# Refining a Helical Minibinder Against a LiaF-like C-terminal Domain

## How the starting design sits

The target is the cell wall-active antibiotics response LiaF-like C-terminal domain-containing protein from *Ligilactobacillus*, or possibly one domain of it.

Target sequence: MTVNITSIPRGDENGLEKINLNFNEVKTELERMNGSIVTIPKEQFTKINGTISMDTNACKCTIFKFNNFAIMQIATSIGVTMNPWTHREVVSVPKSYFNGYSKFTLLGSINRVDDQNVHFDNDFHLDTAALSINTRGAEWNNKGAELAVCGILYN

The binder is a small protein of 66 residues, built from four helices.

Starting design: LLEKLLKQFSKIDDPDVRAFAKAAARKARDQEEFHDIVKANQRANGITSAELTQILDLAAEVYASQ

Computed backbone of the complex, before any changes:
Amino acid sequence: MTVNITSIPRGDENGLEKINLNFNEVKTELERMNGSIVTIPKEQFTKINGTISMDTNACKCTIFKFNNFAIMQIATSIGVTMNPWTHREVVSVPKSYFNGYSKFTLLGSINRVDDQNVHFDNDFHLDTAALSINTRGAEWNNKGAELAVCGILYN
Amino acid sequence: LLEKLLKQFSKIDDPDVRAFAKAAARKARDQEEFHDIVKANQRANGITSAELTQILDLAAEVYASQ
């Protein structure tokens, strides 16, 4: 963050103009710090690798872009059949939304299934722009799963 | 069990991925611990999503036969 403040000597006849320039410099920098928000349309979510169903109205992806990094949130609701103890990417979004970032760090994930005896982990993979499920020891036969991931995009 | 896992992971072509899977097998006492070790160390060792699936599926074949 760089804010260039012009010094204003006592008695400067252009002092008001310089004050306004300084306020505009600060305003511009504050607006830049506010970042930009990118929302991936729900219609751009794609079922992959044999995902049975996806509720498009539950599909949300928001990217909060700042100068040197972004914070992202991505969520969906799907139906899947999976073997126990495996990993599969289940839903993807266009990779182009993540151009400019080479790394992703998971901050947190939330998951809920329609069967309280079924547990899983979920994650997001930057290289494929995809949400994934890691199954635990229970069989998955067309189980509904709600997934949400939050993380940091950076270089 | 360990011998079977090590033999199974010899099918992995990439030597770095193969070594990663074998190291996790040596540390793990059961399938749950193997899964947790592999997931926890995936990003630090540059394991891709596809490679993670490969490792877990190969291991699952061995554990299912026990």

All structures and binding outcomes here are computed predictions; none comes from an experiment.

Helices 3 and 4 of the binder make the modelled contacts. On helix 3, Gln31, Glu32 and His35 pack against the target's Trp85, and Glu32 and Asp36 form salt bridges with its Arg136. Further along, Lys39 and Arg43 pair with the target's Asp123. On helix 4, Ser49, Leu52, Thr53 and Leu56 gather around the target's His87, while Asp57 hydrogen-bonds to its Thr86. Each step below introduces a set of substitutions into the parent sequence, meaning the best design so far.

## Helix 3 beside the acidic strands

Step 1 is K39E + Q42K + A60N. In the starting design, Lys39 forms a salt bridge with the target's Asp123 and packs on its Asn134. Gln42 only grazes His125, and Ala60, on helix 4, has no steady contact. Should K39E + Q42K + A60N be made, recognition of the target is predicted to improve, so all three substitutions enter the parent sequence. Lys42 now forms the salt bridge with Asp123. Glu39 hydrogen-bonds to Asn134 but lies close to Asp121 and Asp123, which share its negative charge. Asn60 lightly touches Pro84 and Trp85. The relocated positive charge may help, though the trio cannot be separated.

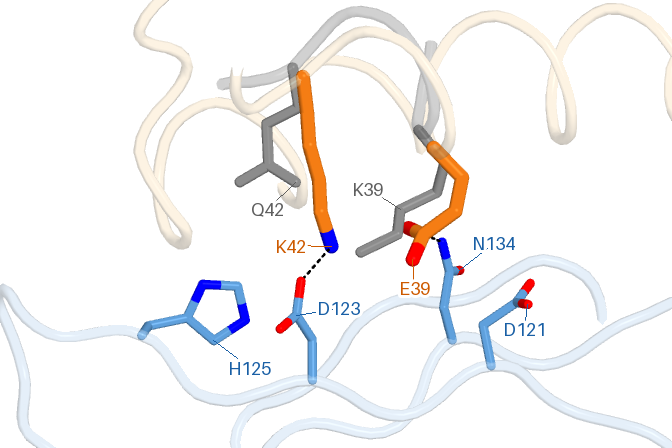
Close-up of K39E and Q42K near the target's Asp121, Asp123, His125 and Asn134, with old side chains gray, new ones orange and target residues blue. Only one of the repeated predictions is pictured each time, with dashes for its possible hydrogen bonds; the discussion ignores those that don't recur across predictions.

## Position 56 and the outer surfaces

Step 2 is L2T + L56K. Leu2, on helix 1, has no steady target contact. Leu56, on helix 4, lightly touches the target's Trp85, His87 and Asn134. The affinity conferred by L2T + L56K is predicted to trail that of the parent sequence, which stays unchanged. Lys56 gains a hydrogen bond to Asn134, but His35 loses its own bond and packing there, turning to Asp121 and Arg136. Placing a charged chain where a nonpolar one sat may disturb this neighborhood.

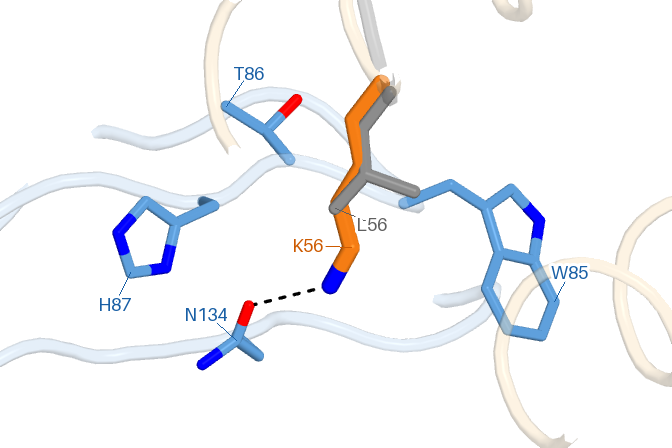
Close-up of L56K near the target's Trp85, Thr86, His87 and Asn134.

Step 3 is L2T + D16E + Y63F. These positions lie on helices 1, 2 and 4, and none of the old residues has a steady target contact. With L2T + D16E + Y63F, the binder's association with the target is predicted to improve, and the three substitutions are carried forward. The new residues do not touch the target either, so the contacts do not explain the gain. Nor can it be assigned to any one of them.

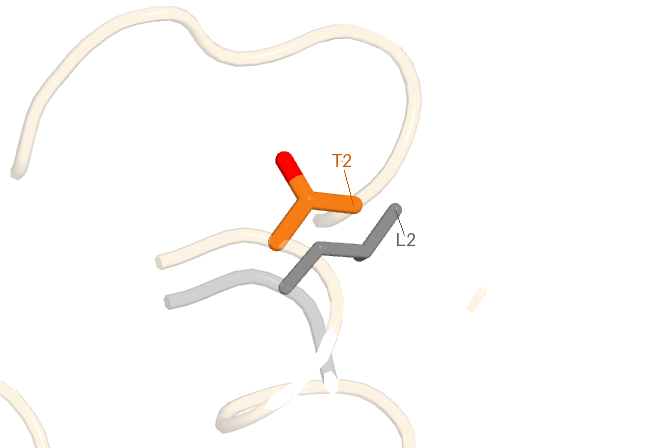
Close-up of L2T, where no target residue is close enough to be drawn.

## Asp123, Asn134 and their neighbors

Step 4 is E39K + K42Q + N60A, which restores the starting residues at these positions. In the parent sequence, Glu39 hydrogen-bonds to the target's Asn134 and sits near Asp121 and Asp123. Lys42 forms a salt bridge with Asp123, and the side chain of Asn60 hydrogen-bonds to the backbone of Trp85. Binding strength for the E39K + K42Q + N60A variant is predicted to be far lower than for the parent sequence, which is kept. Lys39 regains a salt bridge with Asp123, but Gln42 merely brushes His125 and Ala60 touches nothing steadily. Losing the contacts at 42 and 60 may outweigh what Lys39 recovers.

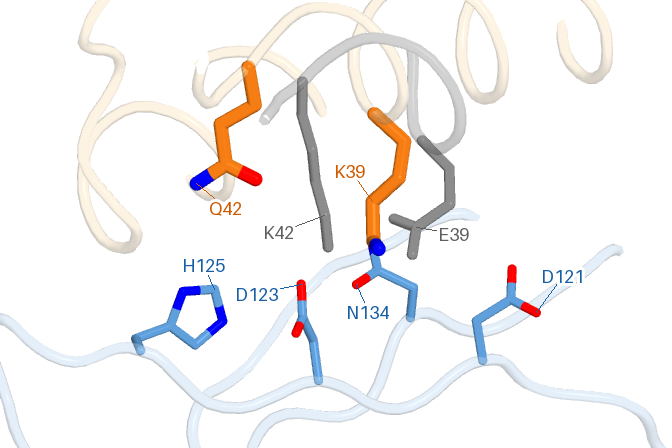
Close-up of E39K and K42Q near the target's Asp121, Asp123, His125 and Asn134.

Step 5 is K22R + L56K. Lys22, on helix 2, has no steady target contact, while Leu56 still makes light contact with Trp85, His87 and Asn134. Following K22R + L56K, the target is predicted to be bound much worse than by the parent sequence, so neither substitution is kept. Lys56 packs on His87 and hydrogen-bonds to Asn134. Meanwhile, His35 loses its hydrogen bonds to Asn134 and to the backbone of Thr135, which may offset the new contacts.

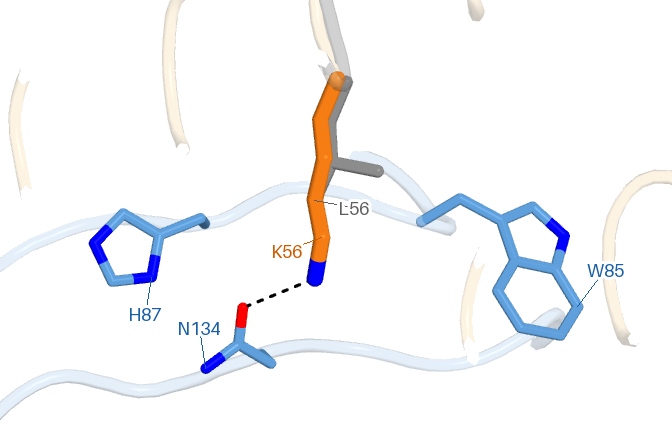
Close-up of L56K near the target's Trp85, His87 and Asn134.

Step 6 is E32R + R43M. Glu32 packs on the target's Trp85 and forms a salt bridge with Arg136. Arg43 forms a salt bridge with Asp123, packs on Phe104 and hydrogen-bonds to that residue's backbone. Should E32R + R43M be made, recognition of the target is predicted to deteriorate sharply, and the parent sequence stands. Arg32 keeps only the packing on Trp85, and Met43 packs on Thr105 instead. Both salt bridges disappear, a likely cost because Arg32 has the same charge as Arg136 and Met43 has none to offer Asp123.

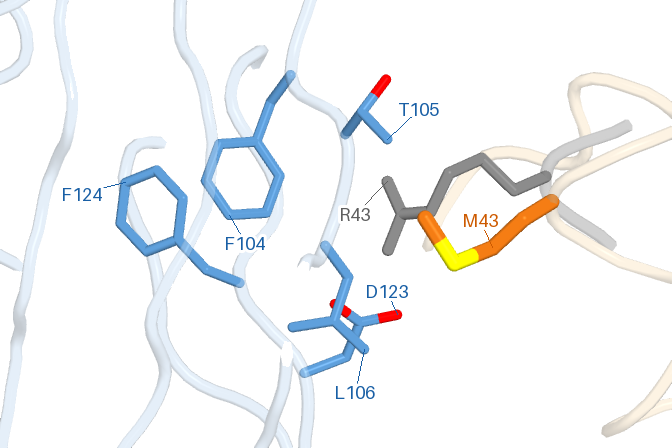
Close-up of R43M near the target's Phe104, Thr105, Leu106, Asp123 and Phe124.

## From Trp85 to His87

Step 7 is Q31M + T53V. Gln31 packs on the target's Trp85 and hydrogen-bonds to it. The side chain of Thr53 hydrogen-bonds to both the side chain and the backbone of His87. The affinity conferred by Q31M + T53V is predicted to fall far short of the parent sequence's, so both positions stay as they were. The model gives no reliable bound arrangement, leaving the new contacts unknown. One plausible factor is that valine's side chain cannot form the hydrogen bonds threonine makes.

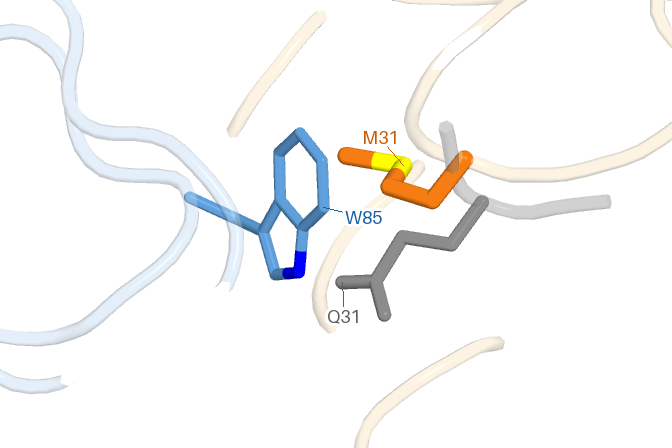
Close-up of Q31M near the target's Trp85.

Step 8 is S49H + T53Q. Ser49 hydrogen-bonds to the target's Glu89 and packs on Glu89 and His125; Thr53 has the paired bonds to His87 described above. With S49H + T53Q, the binder's association with the target is predicted to deteriorate badly, and the parent sequence is retained. Again, no dependable pose emerges. Both new side chains are larger, so crowding is a possible cause.

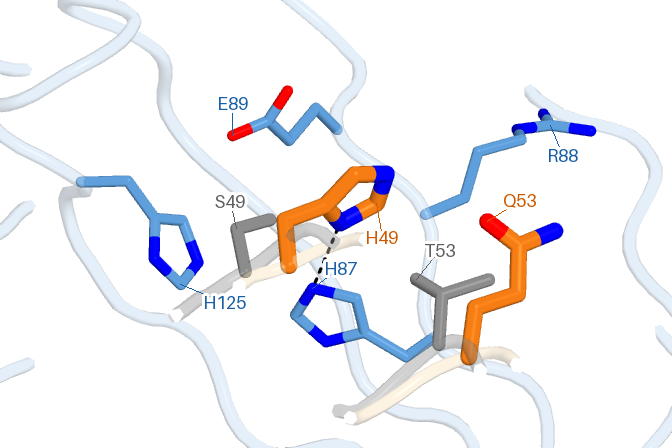
Close-up of S49H and T53Q near the target's His87, Arg88, Glu89 and His125.

## The Trp85 and Arg136 corner

Step 9 is Q31R + E32L. Gln31 packs on and hydrogen-bonds to the target's Trp85, while Glu32 packs on Trp85 and forms a salt bridge with Arg136. Binding strength for the Q31R + E32L variant is predicted to be higher than for the parent sequence, and the pair is carried forward. Arg31 packs on Trp85, Leu32 packs on both Trp85 and Arg136, and His35 now packs on Arg136 too. The added packing may compensate for the lost polar contacts, with Asp36 still paired to Arg136.

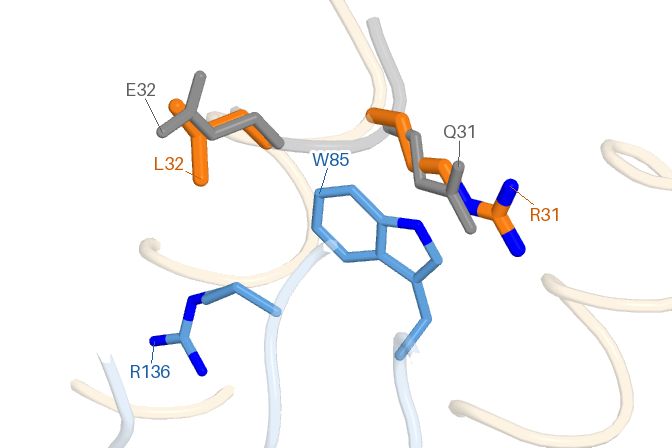
Close-up of E32L and Q31R near the target's Trp85 and Arg136.

Step 10 is Q8R + D14N + R31Q. Gln8, on helix 1, and Asp14, in a loop, have no steady target contact; Arg31 packs on Trp85. Following Q8R + D14N + R31Q, the target is predicted to be bound much worse than by the parent sequence, which remains in place. No trustworthy pose is available, and the old contacts alone do not explain so large a drop.

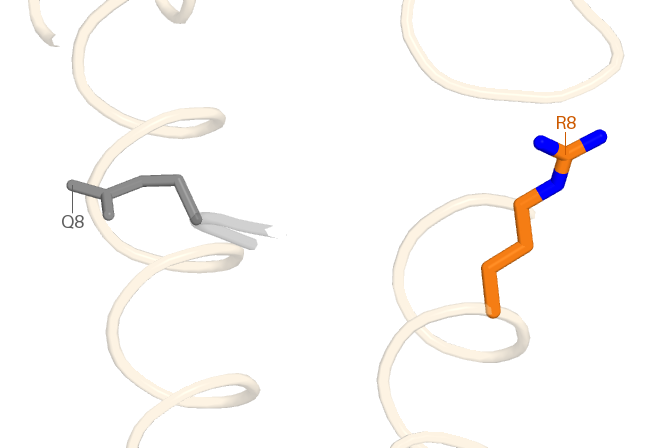
Close-up of Q8R, with the variant laid onto the parent's pose and no target residue close enough to be drawn.

Step 11 is K7S + R31Q + L32E. Lys7, on helix 1, has no steady target contact. Arg31 packs on Trp85, and Leu32 packs on Trp85 and Arg136. Should K7S + R31Q + L32E be made, recognition of the target is predicted to deteriorate, so the parent sequence is unchanged. Gln31 and Glu32 still pack on Trp85, and Glu32 regains its salt bridge with Arg136. However, His35 no longer packs on Arg136, nor Arg43 on Phe104. That lost packing may cost more than the salt bridge returns.

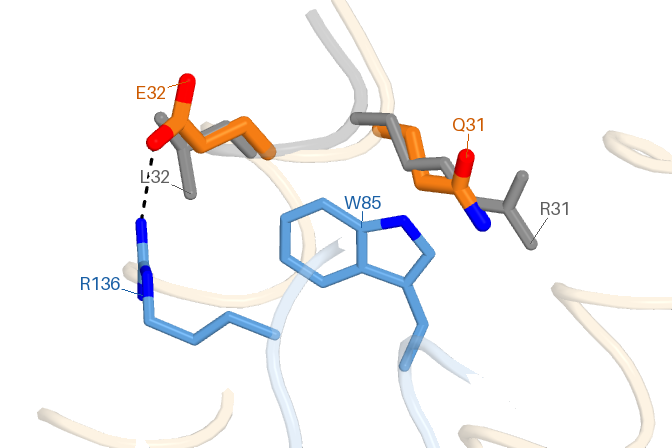
Close-up of L32E and R31Q near the target's Trp85 and Arg136.

## Both helices together

Step 12 is R31Q + L56K. Arg31 packs on Trp85, and Leu56 lightly touches Trp85, His87 and Asn134. The affinity conferred by R31Q + L56K is predicted to trail that of the parent sequence by a wide margin, and neither change is kept. Gln31 regains a hydrogen bond to Trp85, and Lys56 forms one to Asn134. His35 gives up its bonds to Asn134 and the backbone of Thr135 and bonds to Asp121 instead. Disruption around His35 may again contribute.

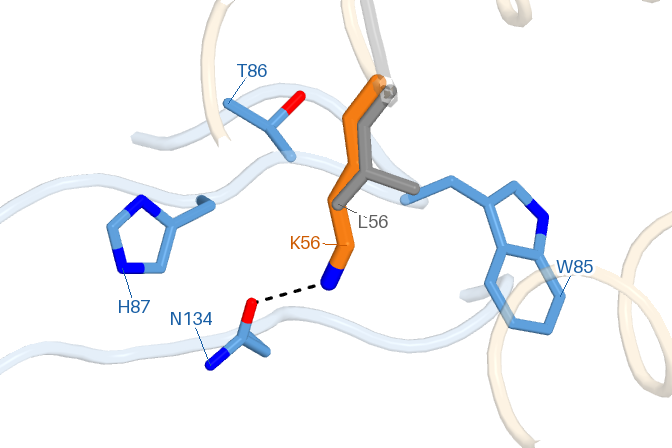
Close-up of L56K near the target's Trp85, Thr86, His87 and Asn134.

Step 13 is L32K + E39G + K42E. Leu32 packs on Trp85 and Arg136, Glu39 hydrogen-bonds to Asn134, and Lys42 forms a salt bridge with Asp123. With L32K + E39G + K42E, the binder's association with the target is predicted to weaken greatly, so the parent sequence holds its place. The pose is too uncertain to read. K42E would replace attraction to Asp123 with repulsion, a likely contributor.

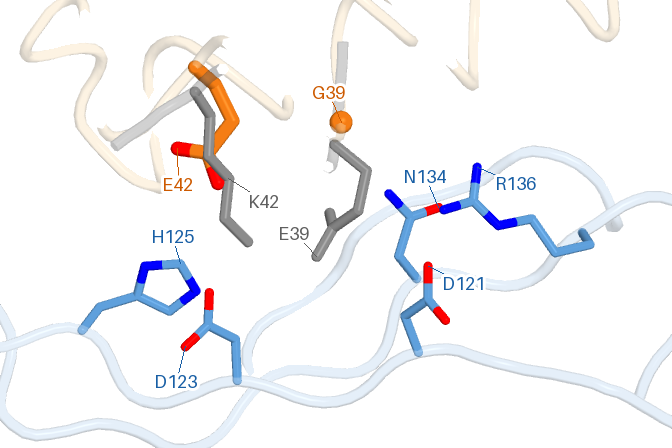
Close-up of E39G and K42E near the target's Asp121, Asp123, His125, Asn134 and Arg136.

Step 14 is S10D + L32E + S65D. Ser10, on helix 1, and Ser65, on helix 4, have no steady target contact; Leu32 packs on Trp85 and Arg136. Binding strength for the S10D + L32E + S65D variant is predicted to be lower than for the parent sequence, which is retained. Glu32 packs only on Trp85, and the two new aspartates touch nothing steadily. The lost packing on Arg136 may matter, even though His35 now hydrogen-bonds to that residue.

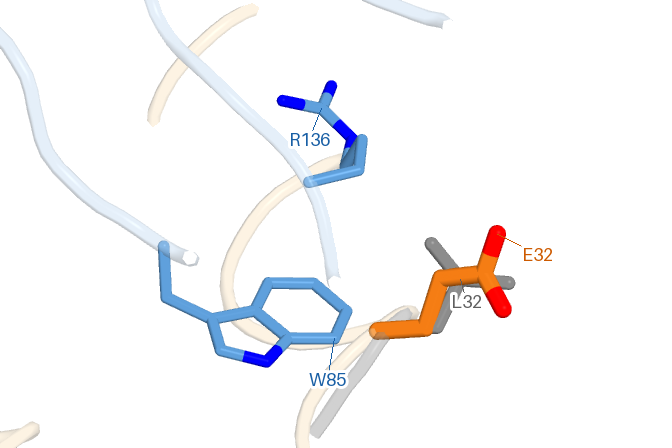
Close-up of L32E near the target's Trp85 and Arg136.

Step 15 is Q8R + L32E + L56K. Gln8 makes no steady contact, Leu32 packs on Trp85 and Arg136, and Leu56 touches its neighbors lightly. Following Q8R + L32E + L56K, the target is predicted to be bound far less well than by the parent sequence, so nothing is carried forward. Glu32 keeps the packing and adds a salt bridge with Arg136; Lys56 packs on His87 and hydrogen-bonds to Asn134. Yet His35 loses its bonds to Asn134 and the backbone of Thr135, a possible reason these gains do not help.

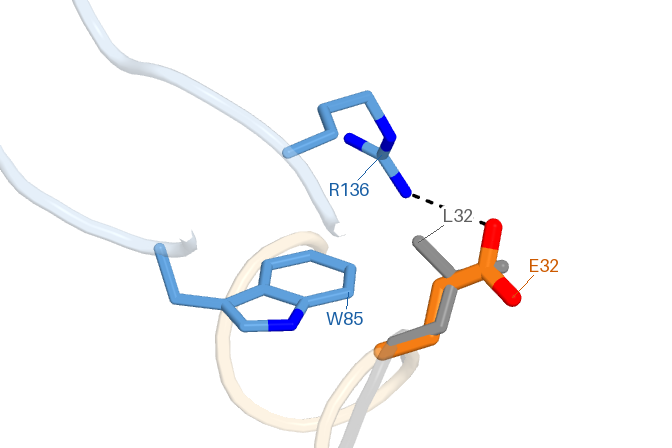
Close-up of L32E near the target's Trp85 and Arg136.

Step 16 is L32S + D36L + T53E. Leu32 packs on Trp85 and Arg136, Asp36 forms a salt bridge with Arg136, and Thr53 hydrogen-bonds to His87. Should L32S + D36L + T53E be made, recognition of the target is predicted to collapse, and the parent sequence stays. No new contacts can be read with confidence. Leucine at 36 cannot form the salt bridge, which may be part of the cost.

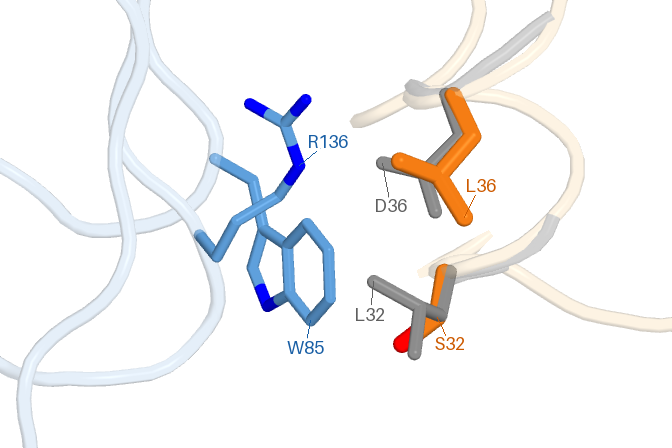
Close-up of L32S and D36L near the target's Trp85 and Arg136, with the variant laid onto the parent's pose.

Step 17 is K42L + R43K + L52K. Lys42 and Arg43 both form salt bridges with Asp123, Arg43 also engages Phe104, and Leu52 packs on His87. The affinity conferred by K42L + R43K + L52K is predicted to be far below that of the parent sequence, which is kept. The model offers no firm pose. Leucine at 42 has no charge to pair with Asp123, a plausible contributor.

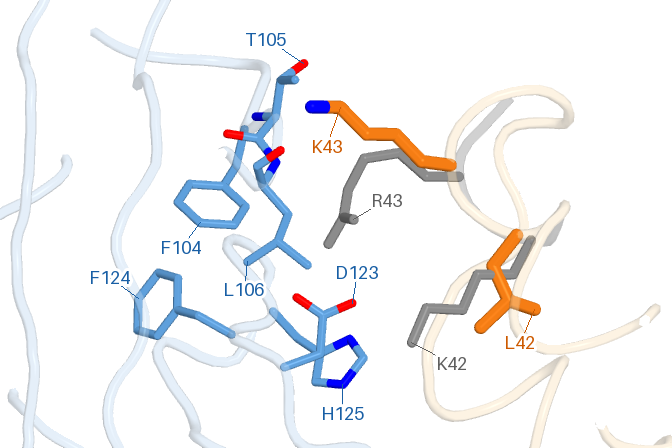
Close-up of R43K and K42L near the target's Phe104, Thr105, Leu106, Asp123, Phe124 and His125, with the variant laid onto the parent's pose.

Step 18 is R31A + I37A + R43P. Arg31 packs on Trp85, Ile37 has no steady target contact, and Arg43 engages Phe104 and Asp123. With R31A + I37A + R43P, the binder's association with the target is predicted to deteriorate severely, so the parent sequence does not change. No reliable pose results. Proline tends to disrupt helices, and position 43 lies within helix 3, so the helix itself may suffer.

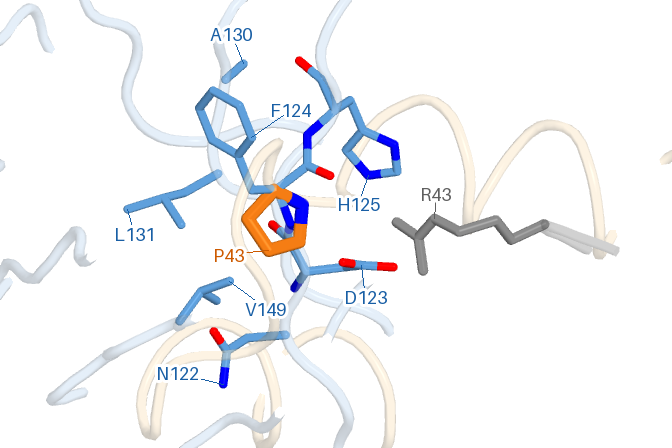
Close-up of R43P near the target's Asn122, Asp123, Phe124, His125, Ala130, Leu131 and Val149, with the variant laid onto the parent's pose.

## The finished design

The best design is the parent sequence established at step 9. It combines K39E, Q42K, A60N, L2T, D16E, Y63F, Q31R and E32L, and is predicted to bind far better than the starting design.

Final design: LTEKLLKQFSKIDDPEVRAFAKAAARKARDRLEFHDIVEANKRANGITSAELTQILDLANEVFASQ

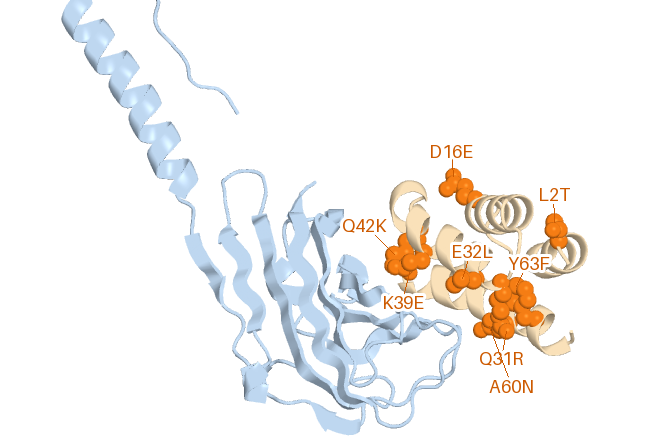
The whole final complex, with the target pale blue, the binder pale orange and the side chains that differ from the start shown as orange spheres.

## What this target wants from a binder

The predictions favor a helix 3 that offers packing at one end and positive charge at the other. Against Trp85 and Arg136, they favor Arg31 and Leu32 as a pair, with Asp36 supplying the salt bridge to Arg136. Glutamate, lysine and serine at 32 all appear in weaker variants, though always with other changes.

Near Asp123, Lys42 and Arg43 are the favored residues. Uncharged or acidic replacements for Lys42 are best avoided, as are methionine and proline at 43. Even lysine at 43 falls in a losing set, so charge alone may not suffice there. Glu39 belongs to the favored combination, but its closeness to two aspartates is no general argument for placing acids beside acids.

On helix 4, the predictions favor compact, polar Ser49 and Thr53, nonpolar Leu52 and Leu56, and Asn60 beside Trp85. Lysine at 56 is worth avoiding: it gains a bond to Asn134 each time, yet every set containing it is predicted to be weaker, with His35 losing its bond to that same residue.

Finally, substitutions away from the interface can matter, as step 3 suggests, but the contacts give no rule for choosing them. Because nearly every lesson comes from combined substitutions, testing them singly would be the natural way to sharpen this advice.